# Side-chain choices at a nanobody interface with a nucleotidyl transferase domain protein

The target was a polymerase nucleotidyl transferase domain-containing protein from Cyanobacteriota.

Target sequence: MTRQLQRETVLIKVRSARTTLEAMGVRSLHLFGSVARNQATQSSDVDFVVEFSHPVGFFQLLQVQHYLEDLLERPVDVGTLAALKAHLRQPVLEDMICVF

Starting nanobody, numbered sequentially rather than by an antibody scheme: EVQLLESGGGLVQPGGSLRLSCAASGFTVRDYFMSWVRQAPGKGPEWVSAISPEEDNTDYADSVKGRFTISRDNSKNTLYLQMNSLRAEDTAVYYCAKGNPFLMTRIDYRGQGTLVTVSS

Modelled complex:
């Protein structure tokens, strides 16, 4: 990660960690934001939408965030579609790239 | 303009109790994930508790479960943290935080904090 964070690099790394993420309760993971648009800079956060296989509390979501930050060596932000109000969902849905 | 003002900190003996308050202005507390984050001297920030928008689903760090209770009063636009059975390890500055509406783990704003000291 010496210059720019590319979408394909993120996808390869996170896909290689699928089994670990599934053991943490992640059913699906989608990338969005500047990395998904291949417009990330050296300082960009990496944004994910997480779907869990069962209801989870806030601290389980934090565990997933911390794991992804360690894996990618960059700040990561996570959210769920269920937590967003309907009118805020459209831009996220349009940008989403399926990781798994 | 968003403002968060924490209060209620102080010096308390181990086993004691405190209630922290966070008066919010510039937004409606009910509409956002709200949380308490603490920072002990010489340590990084640590999430303590969070409460969901509207539904009042709460969650807690393992270190405080059973001892701390997060709540809010929507009529006063105020977030609370009831802290019971306090320990020396709970000594920290406690911050009230407003979450991002998309990225629930991202803090958009926090207050200046209120100091809690648990000491004999």
């Amino acid at each position: 990660m010496t210059r720019q964070l590319q979408r394909e690099t993120v996808l390869i790394k996170v896909r290689s960690a699928r089994t670990t993420l599934e053991a943490m309760g992640v059913r699906s993971l989608h990338l969005f934001g500047s990395v998904a648009r291949n417009q990330a800079t050296q300082s960009s956060d990496v944004d994910f939408v997480v779907e869990f296989s069962h209801p989870v509390g806030f601290f389980q979501l934090l565990q997933v965030q911390h794991y992804l930050e360690d894996l990618l060596e960059r700040p990561v932000d996570v959210g769920t579609l269920a937590a967003l109000k309907a009118h805020l969902r459209q831009p996220v849905l349009e940008d989403m790239i399926c990781v798994f | 303009e968003v403002q968060l003002l924490e209060s209620g900190g102080g010096l308390v003996q181990p086993g004691g109790s405190l209630r922290l308050s966070c008066a919010a202005s510039g937004f409606t507390v009910r509409d956002y994930f709200m949380s308490w984050v603490r920072q002990a001297p010489g340590k990084g920030p640590e999430w303590v508790s969070a409460i969901s928008p509207e539904e009042d689903n709460t969650d807690y760090a393992d270190s405080v479960k059973g001892r701390f209770t997060i709540s809010r009063d929507n009529s006063k636009n105020t977030l609370y943290l009831q802290m019971n059975s306090l320990r020396a390890e709970d000594t920290a500055v406690y911050y009230c935080a407003k979450g991002n509406p998309f990225l629930m783990t991202r803090i958009d704003y926090r207050g200046q904090g209120t100091l809690v000291t648990v000491s004999s």

All structures and outcomes described here came from computation, and no affinity was measured.

## CDR3 and the target's hydrophobic surface

The first trial made F102V in the binder's CDR3, and predicted binding improved. Phe102 had rested against target Leu84 and Val92; valine kept both and added target Phe32. Elsewhere, binder Phe33 and Thr105 reached target Phe58, and Thr105 gained a main-chain hydrogen bond with target Val78. The smaller side chain may have let the loop settle more closely. This variant became the current lead.

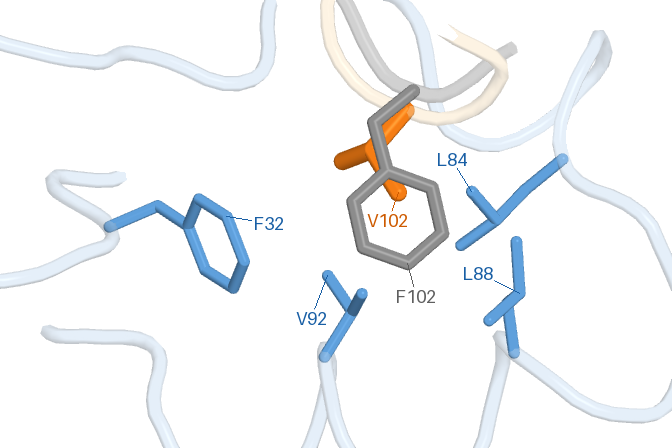
F102V beside target Phe32, Leu84, Leu88 and Val92, with the old side chain in gray, the new one in orange and target residues in blue. Here and below, any dashes link polar atoms that lie close in one sampled model; the description keeps to bonds found in a majority of the models.

With M104T added, the binder was predicted to bind better. Met104 had touched target Leu61, Gly79, Thr80 and Ala83. Threonine lay against target Phe58 and Leu61 and kept the backbone hydrogen bond to Val78, while binder Glu54 gained a salt bridge to target Lys85. A compact residue seemed to fit well despite its shorter reach, and the substitution was carried forward.

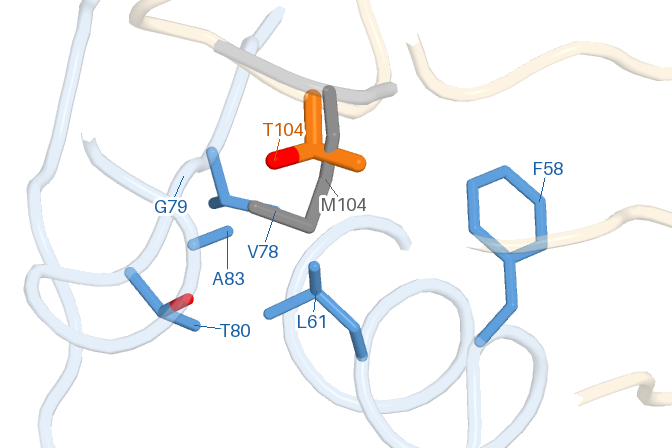
M104T among target Phe58, Leu61, Val78 and Ala83.

The V102M variant was one to drop, with weaker predicted binding. Where valine had nestled against target Phe32, Leu84 and Val92, methionine only grazed Phe32 and Gly79. Binder Arg106 gained a salt bridge to target Asp45, but Glu54 lost its bridge to target Lys85. Since valine had outperformed two larger nonpolar residues, shape probably mattered beyond hydrophobicity alone.

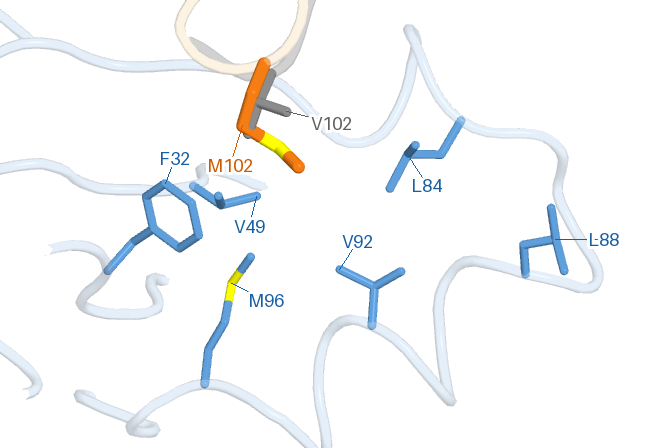
V102M with target Phe32, Leu84, Leu88 and Val92.

## Around the target's Asp47, Asp77 and Val78

Incorporating F33W, E54Q and L103I together sharply reduced predicted affinity. In CDR1, Trp33 still met target Phe58, whereas in CDR2, neutral Gln54 gave up the salt bridge to target Lys85. Ile103 stayed against target Asp47 and Asp77 but exchanged Val78 for Phe32, and binder Thr105 lost contact with target Phe58 and Leu61. The cost could not be assigned to one substitution, and none was kept.

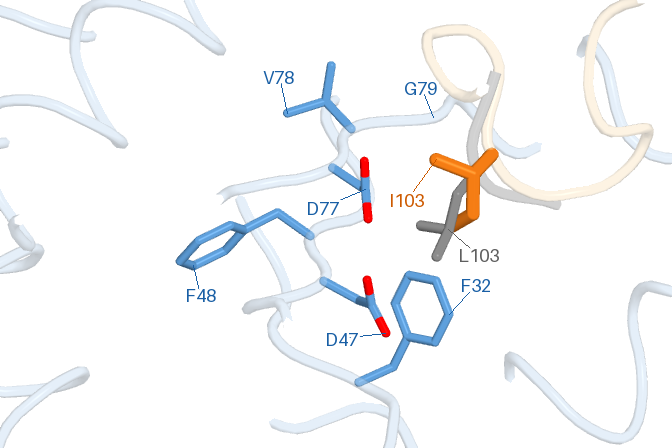
L103I with target Phe32, Asp47, Asp77 and Val78.

The next trial modelled R106N, which appeared to impair binding severely. Binder Arg106 had formed salt bridges with target Asp47 and Asp77, and the asparagine variant could not be placed reliably on the target. A short, neutral amide probably could not replace a long, positive side chain at this acidic patch. Arginine stayed.

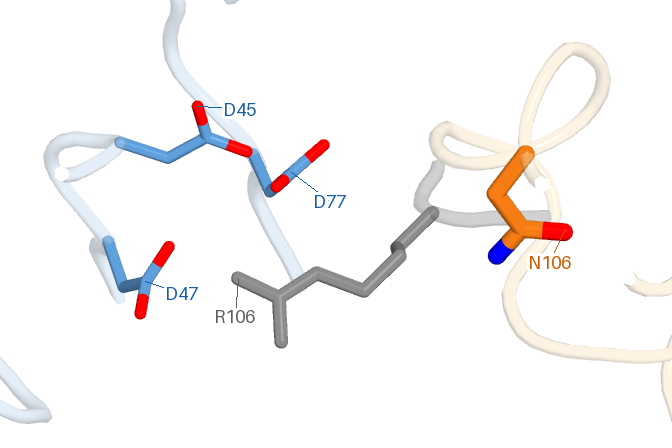
R106N, overlaid on the earlier design's pose, near target Asp45, Asp47 and Asp77.

When T104F was applied, computed binding fell steeply. Thr104 had contacted target Phe58 and Leu61 while its backbone paired with Val78. The variant gave no dependable arrangement to inspect, so crowding of that pairing by a rigid ring was only a plausible explanation. The current lead kept threonine.

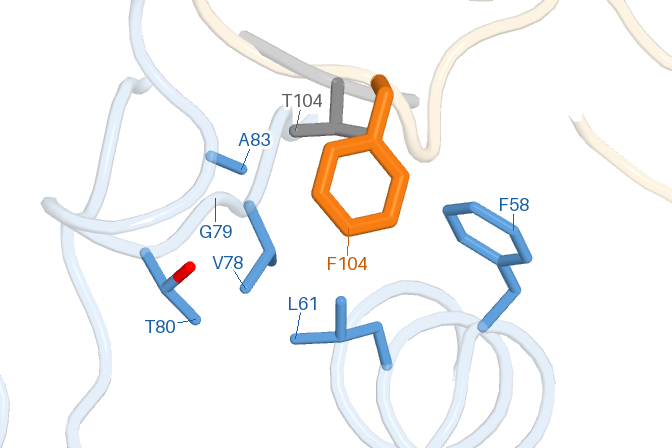
T104F with target Phe58, Leu61, Val78 and Ala83.

Making L103F left predicted binding badly compromised. Leu103 had fitted against target Asp47, Asp77 and Val78, but with phenylalanine the binder's position became uncertain. Both side chains are nonpolar, which suggested a problem of size or shape. The substitution was discarded.

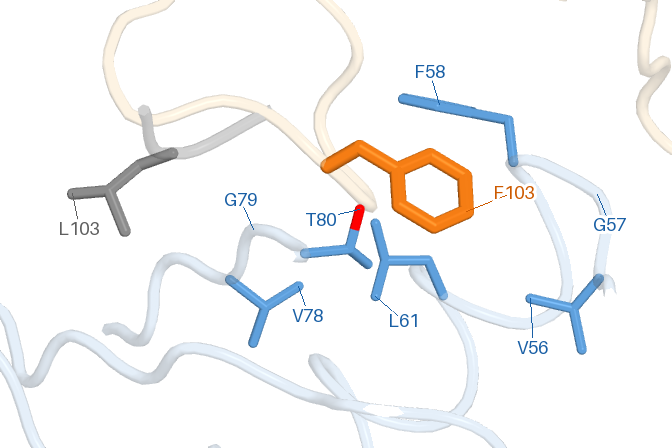
L103F, overlaid on the earlier design's pose, with target Phe58, Leu61, Val78 and Gly79.

## The loops facing target Phe58 and Lys85

With F33Y, the binder was expected to bind about equally well. Tyrosine leaned on target Phe58 as phenylalanine had, and its added hydroxyl found no evident partner. The current lead remained unchanged.

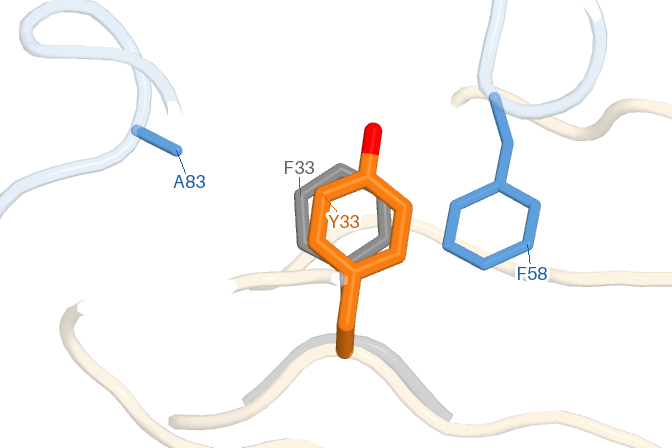
F33Y beside target Phe58 and Ala83.

The variant combining F33Y, G99L and P101D was a keeper, predicted to bind better. Gly99 had made no lasting contact, whereas leucine supplied a nonpolar side chain against target Phe58, which Tyr33 now only brushed. Asp101 preserved proline's contact with target Leu88 and added a salt bridge to Lys85. Binder Asp31 and Glu54 lost their bridges to that lysine, although Asp31 gained a backbone hydrogen bond to it.

Because F33Y alone had been neutral, the gain probably involved Leu99, Asp101 or both, but this trial did not separate them. All three substitutions entered the current lead.

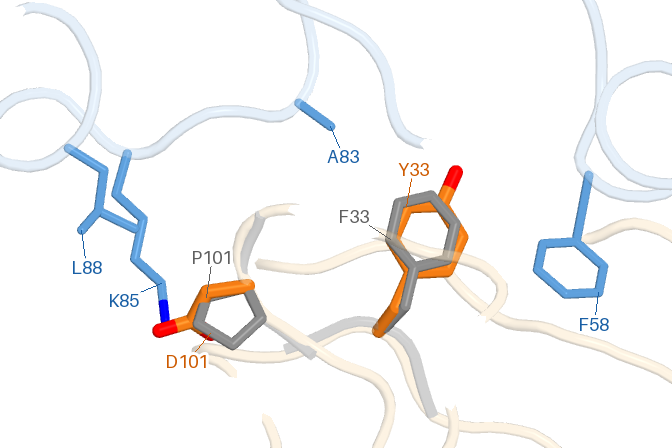
P101D and F33Y with target Phe58, Ala83, Lys85 and Leu88.

## The middle of CDR3 and its neighbouring loops

Incorporating D101P, L103I and T104L reduced predicted affinity. Pro101 lost aspartate's contacts with target Lys85 and Leu88 and merely skimmed Ala83. Ile103 held target Phe32 and Asp77 but released Asp47 and Val78. Leu104 kept its backbone bond while trading target Phe58 for Leu61 and Gly79. Any of these shifts might have contributed, and the set was dropped.

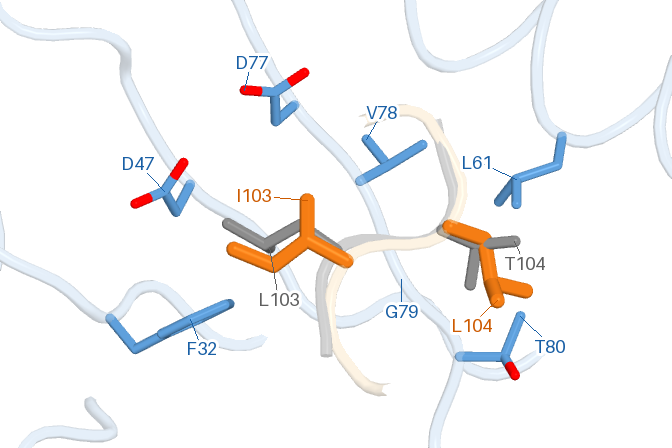
T104L and L103I among target Phe32, Asp47, Leu61, Asp77, Val78 and Gly79.

Modelled on its own, L103N appeared to weaken binding greatly. Asparagine hydrogen-bonded to target Asp47 and stayed against Asp77, but lost leucine's contacts with Phe32 and Val78. The salt bridges from binder Asp101 to target Lys85 and from binder Arg106 to target Asp47 also disappeared. The new hydrogen bond apparently could not repay the lost packing and charge pairing, so leucine remained.

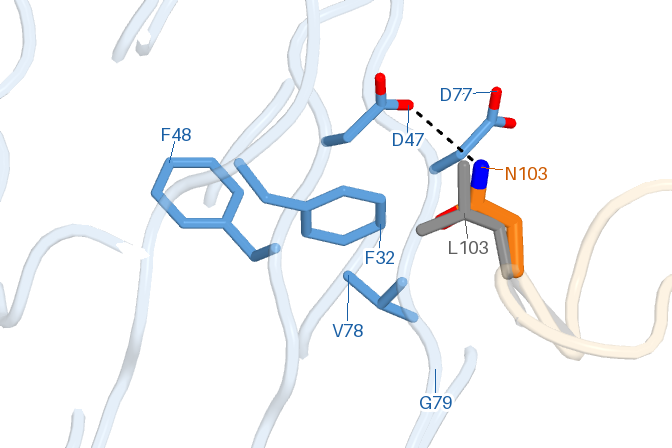
L103N with target Phe32, Asp47, Asp77 and Val78.

When Y33G, D59S and D101Y were applied together, predicted binding went far down. In the current lead, Asp59 of CDR2 had hydrogen-bonded to the backbone of target Phe58 and Phe59, Asp101 had paired with target Lys85, and Tyr33 had lightly touched target Phe58. The variant yielded no trustworthy complex and was set aside. Removing the two carboxylates may have cost important polar anchors, but the individual effects were unresolved.

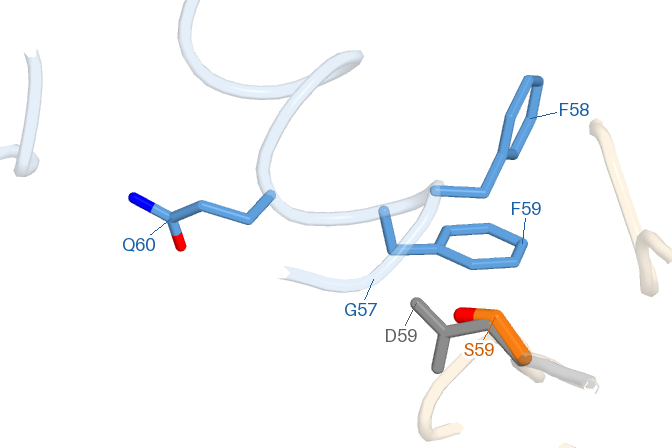
D59S, overlaid on the earlier design's pose, beside target Gly57, Phe58, Phe59 and Gln60.

Making V102S, L103Y and T105V severely compromised predicted binding. Ser102 only brushed target Leu84 and Leu88, in place of valine's firmer nonpolar contacts. Tyr103 gained a hydrogen bond to target Asp47 but lost Val78. Val105 still lay against target Leu61, Leu62 and Gln65, yet the hydrogen bonds from binder residues 104 and 105 to target Val78 were gone. The combination seemed to loosen CDR3 from the target strand, and it was not retained.

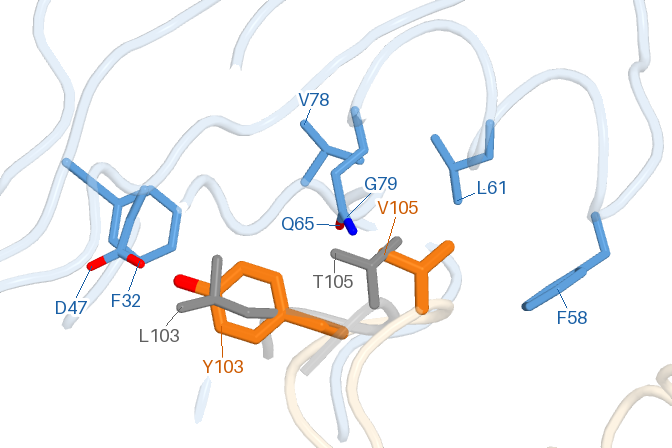
T105V and L103Y with target Phe32, Asp47, Leu61, Gln65 and Val78.

## The surface around target Phe58 and Ala83

The variant carrying Y33F, L99Y and D101T was dropped, with far weaker predicted binding. It replaced the leucine that had met target Phe58 and the aspartate that had paired with target Lys85, along with the lightly engaged Tyr33. Its placement was too uncertain to reveal new contacts. Extra bulk at binder position 99 and lost charge at 101 were both possible causes.

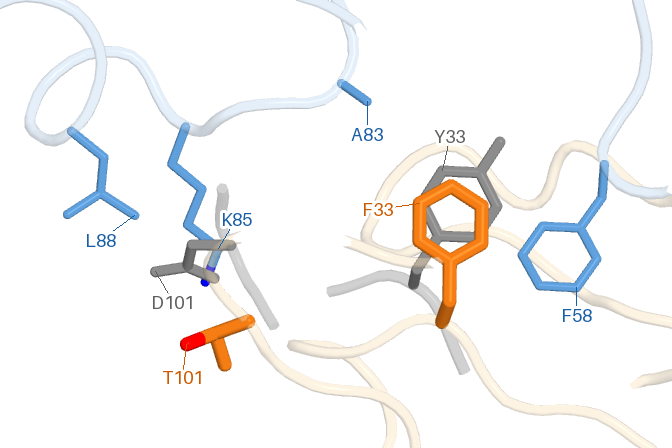
D101T and Y33F near target Phe58, Ala83, Lys85 and Leu88.

Incorporating Y33F alone did not appreciably alter predicted affinity. The ring went from grazing target Phe58 to resting on Ala83. The hydroxyl again seemed dispensable, which pointed to L99Y, D101T or a combined effect as the source of the preceding loss. The current lead kept Tyr33.

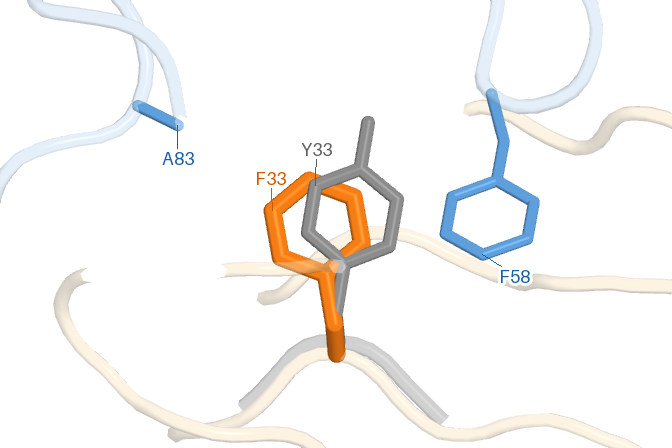
Y33F beside target Phe58 and Ala83.

## CDR3 along the target's Val78 strand

Modelled together, D101P, L103V and T104L appeared to leave binding about the same. Pro101 touched target Leu88 without the salt bridge to Lys85. Val103 preserved leucine's contacts with target Phe32, Asp47, Asp77 and Val78. Leu104 moved from target Phe58 to Leu61 and Ala83, with its backbone bond intact.

This variant differed from the earlier D101P, L103I and T104L set only at position 103, so valine suited that background better than isoleucine, perhaps because it maintained contact with target Asp47 and Val78. It offered no gain, however, and the current lead stood.

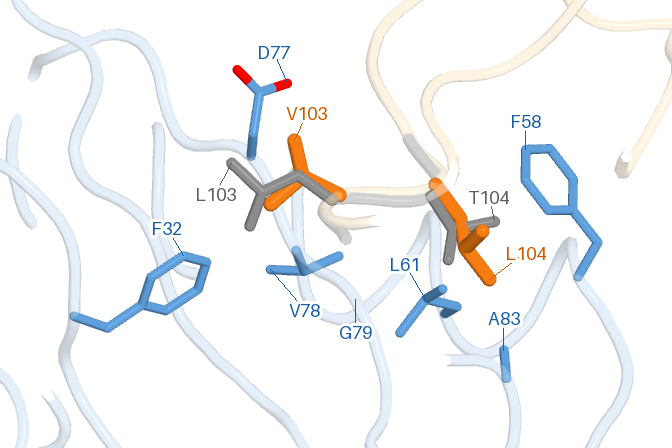
L103V and T104L with target Phe32, Phe58, Leu61, Asp77, Val78 and Ala83.

When L103D was applied, computed binding dropped sharply. Aspartate lost leucine's contacts with target Phe32 and Val78 and put a negative charge close to target Asp47 and Asp77. Repulsion probably contributed, although neutral asparagine had also fared badly, suggesting that lost nonpolar packing mattered too. The substitution was rejected.

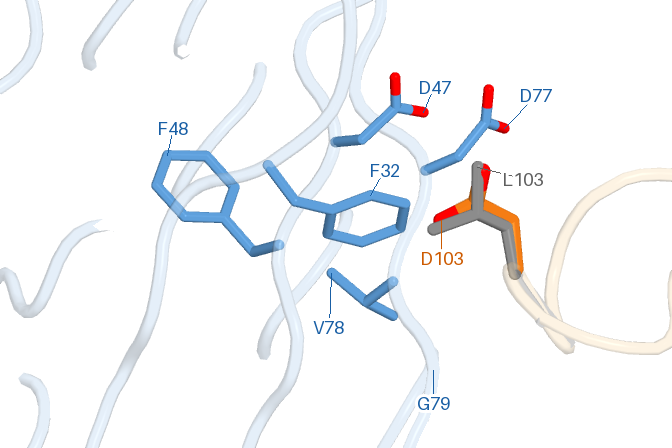
L103D with target Phe32, Asp47, Asp77 and Val78.

Making T105L was predicted to weaken binding greatly. Leucine retained threonine's contacts with target Leu61, Leu62, Gln65 and Val78 and added Phe58, which binder Thr104 no longer touched. The main-chain pairing survived, but the hydrogen bond from threonine's side chain to the backbone of target Val78 was lost. Extra nonpolar surface apparently could not replace a small, well-placed hydroxyl, and Thr105 stayed.

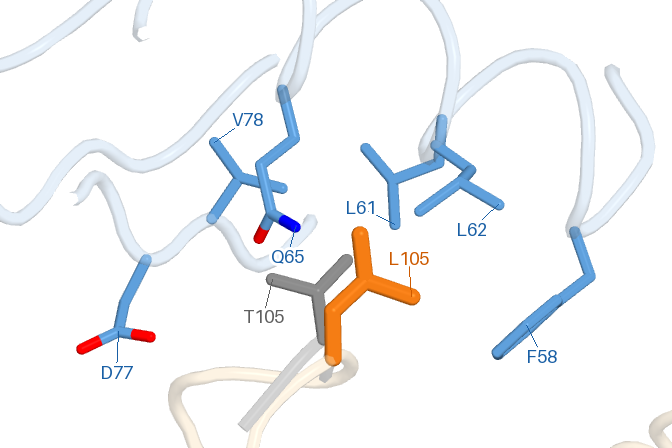
T105L among target Phe58, Leu61, Leu62, Gln65 and Val78.

## The interface as a whole

The best design overall carried F33Y, G99L, P101D, F102V and M104T. Its predicted binding was far better than that of the starting nanobody, and its interface was modelled with confidence.

Final sequence: EVQLLESGGGLVQPGGSLRLSCAASGFTVRDYYMSWVRQAPGKGPEWVSAISPEEDNTDYADSVKGRFTISRDNSKNTLYLQMNSLRAEDTAVYYCAKLNDVLTTRIDYRGQGTLVTVSS

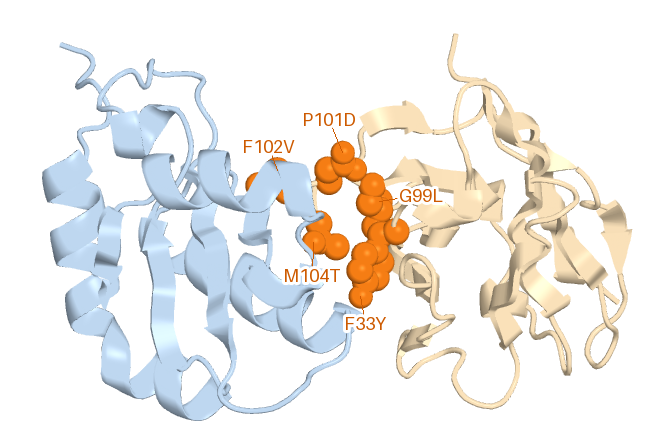
The whole final complex, with the target in pale blue, the binder in pale orange and side chains that differ from the start as orange spheres.

The predictions favored a CDR3 whose backbone paired with target Val78 through binder positions 104 and 105. Threonine suited both, with its hydroxyl adding a hydrogen bond at 105. They also favored compact valine at 102, against target Phe32, Leu84 and Val92, and aliphatic leucine at 103. Valine at 103 and leucine at 104 were tolerated in one combination. Beside these, binder Arg106 supplied positive charge to target Asp45, Asp47 and Asp77.

Around target Phe58 and Phe59, the favored design used binder Trp47, Ala50, Ala61 and Leu99 for packing and Asp59 for hydrogen bonds, although none was tested alone. Binder Asp101 paired with target Lys85 but was not indispensable, and position 33 accepted phenylalanine or tyrosine equally.

The choices to avoid in the binder, according to the predictions, were larger side chains at 102, aromatic rings at 103 or 104, methionine at 104, polar or acidic residues at 103, leucine at 105 and loss of arginine at 106. At these positions, close fit and preserved polar anchors appeared to count for more than added bulk.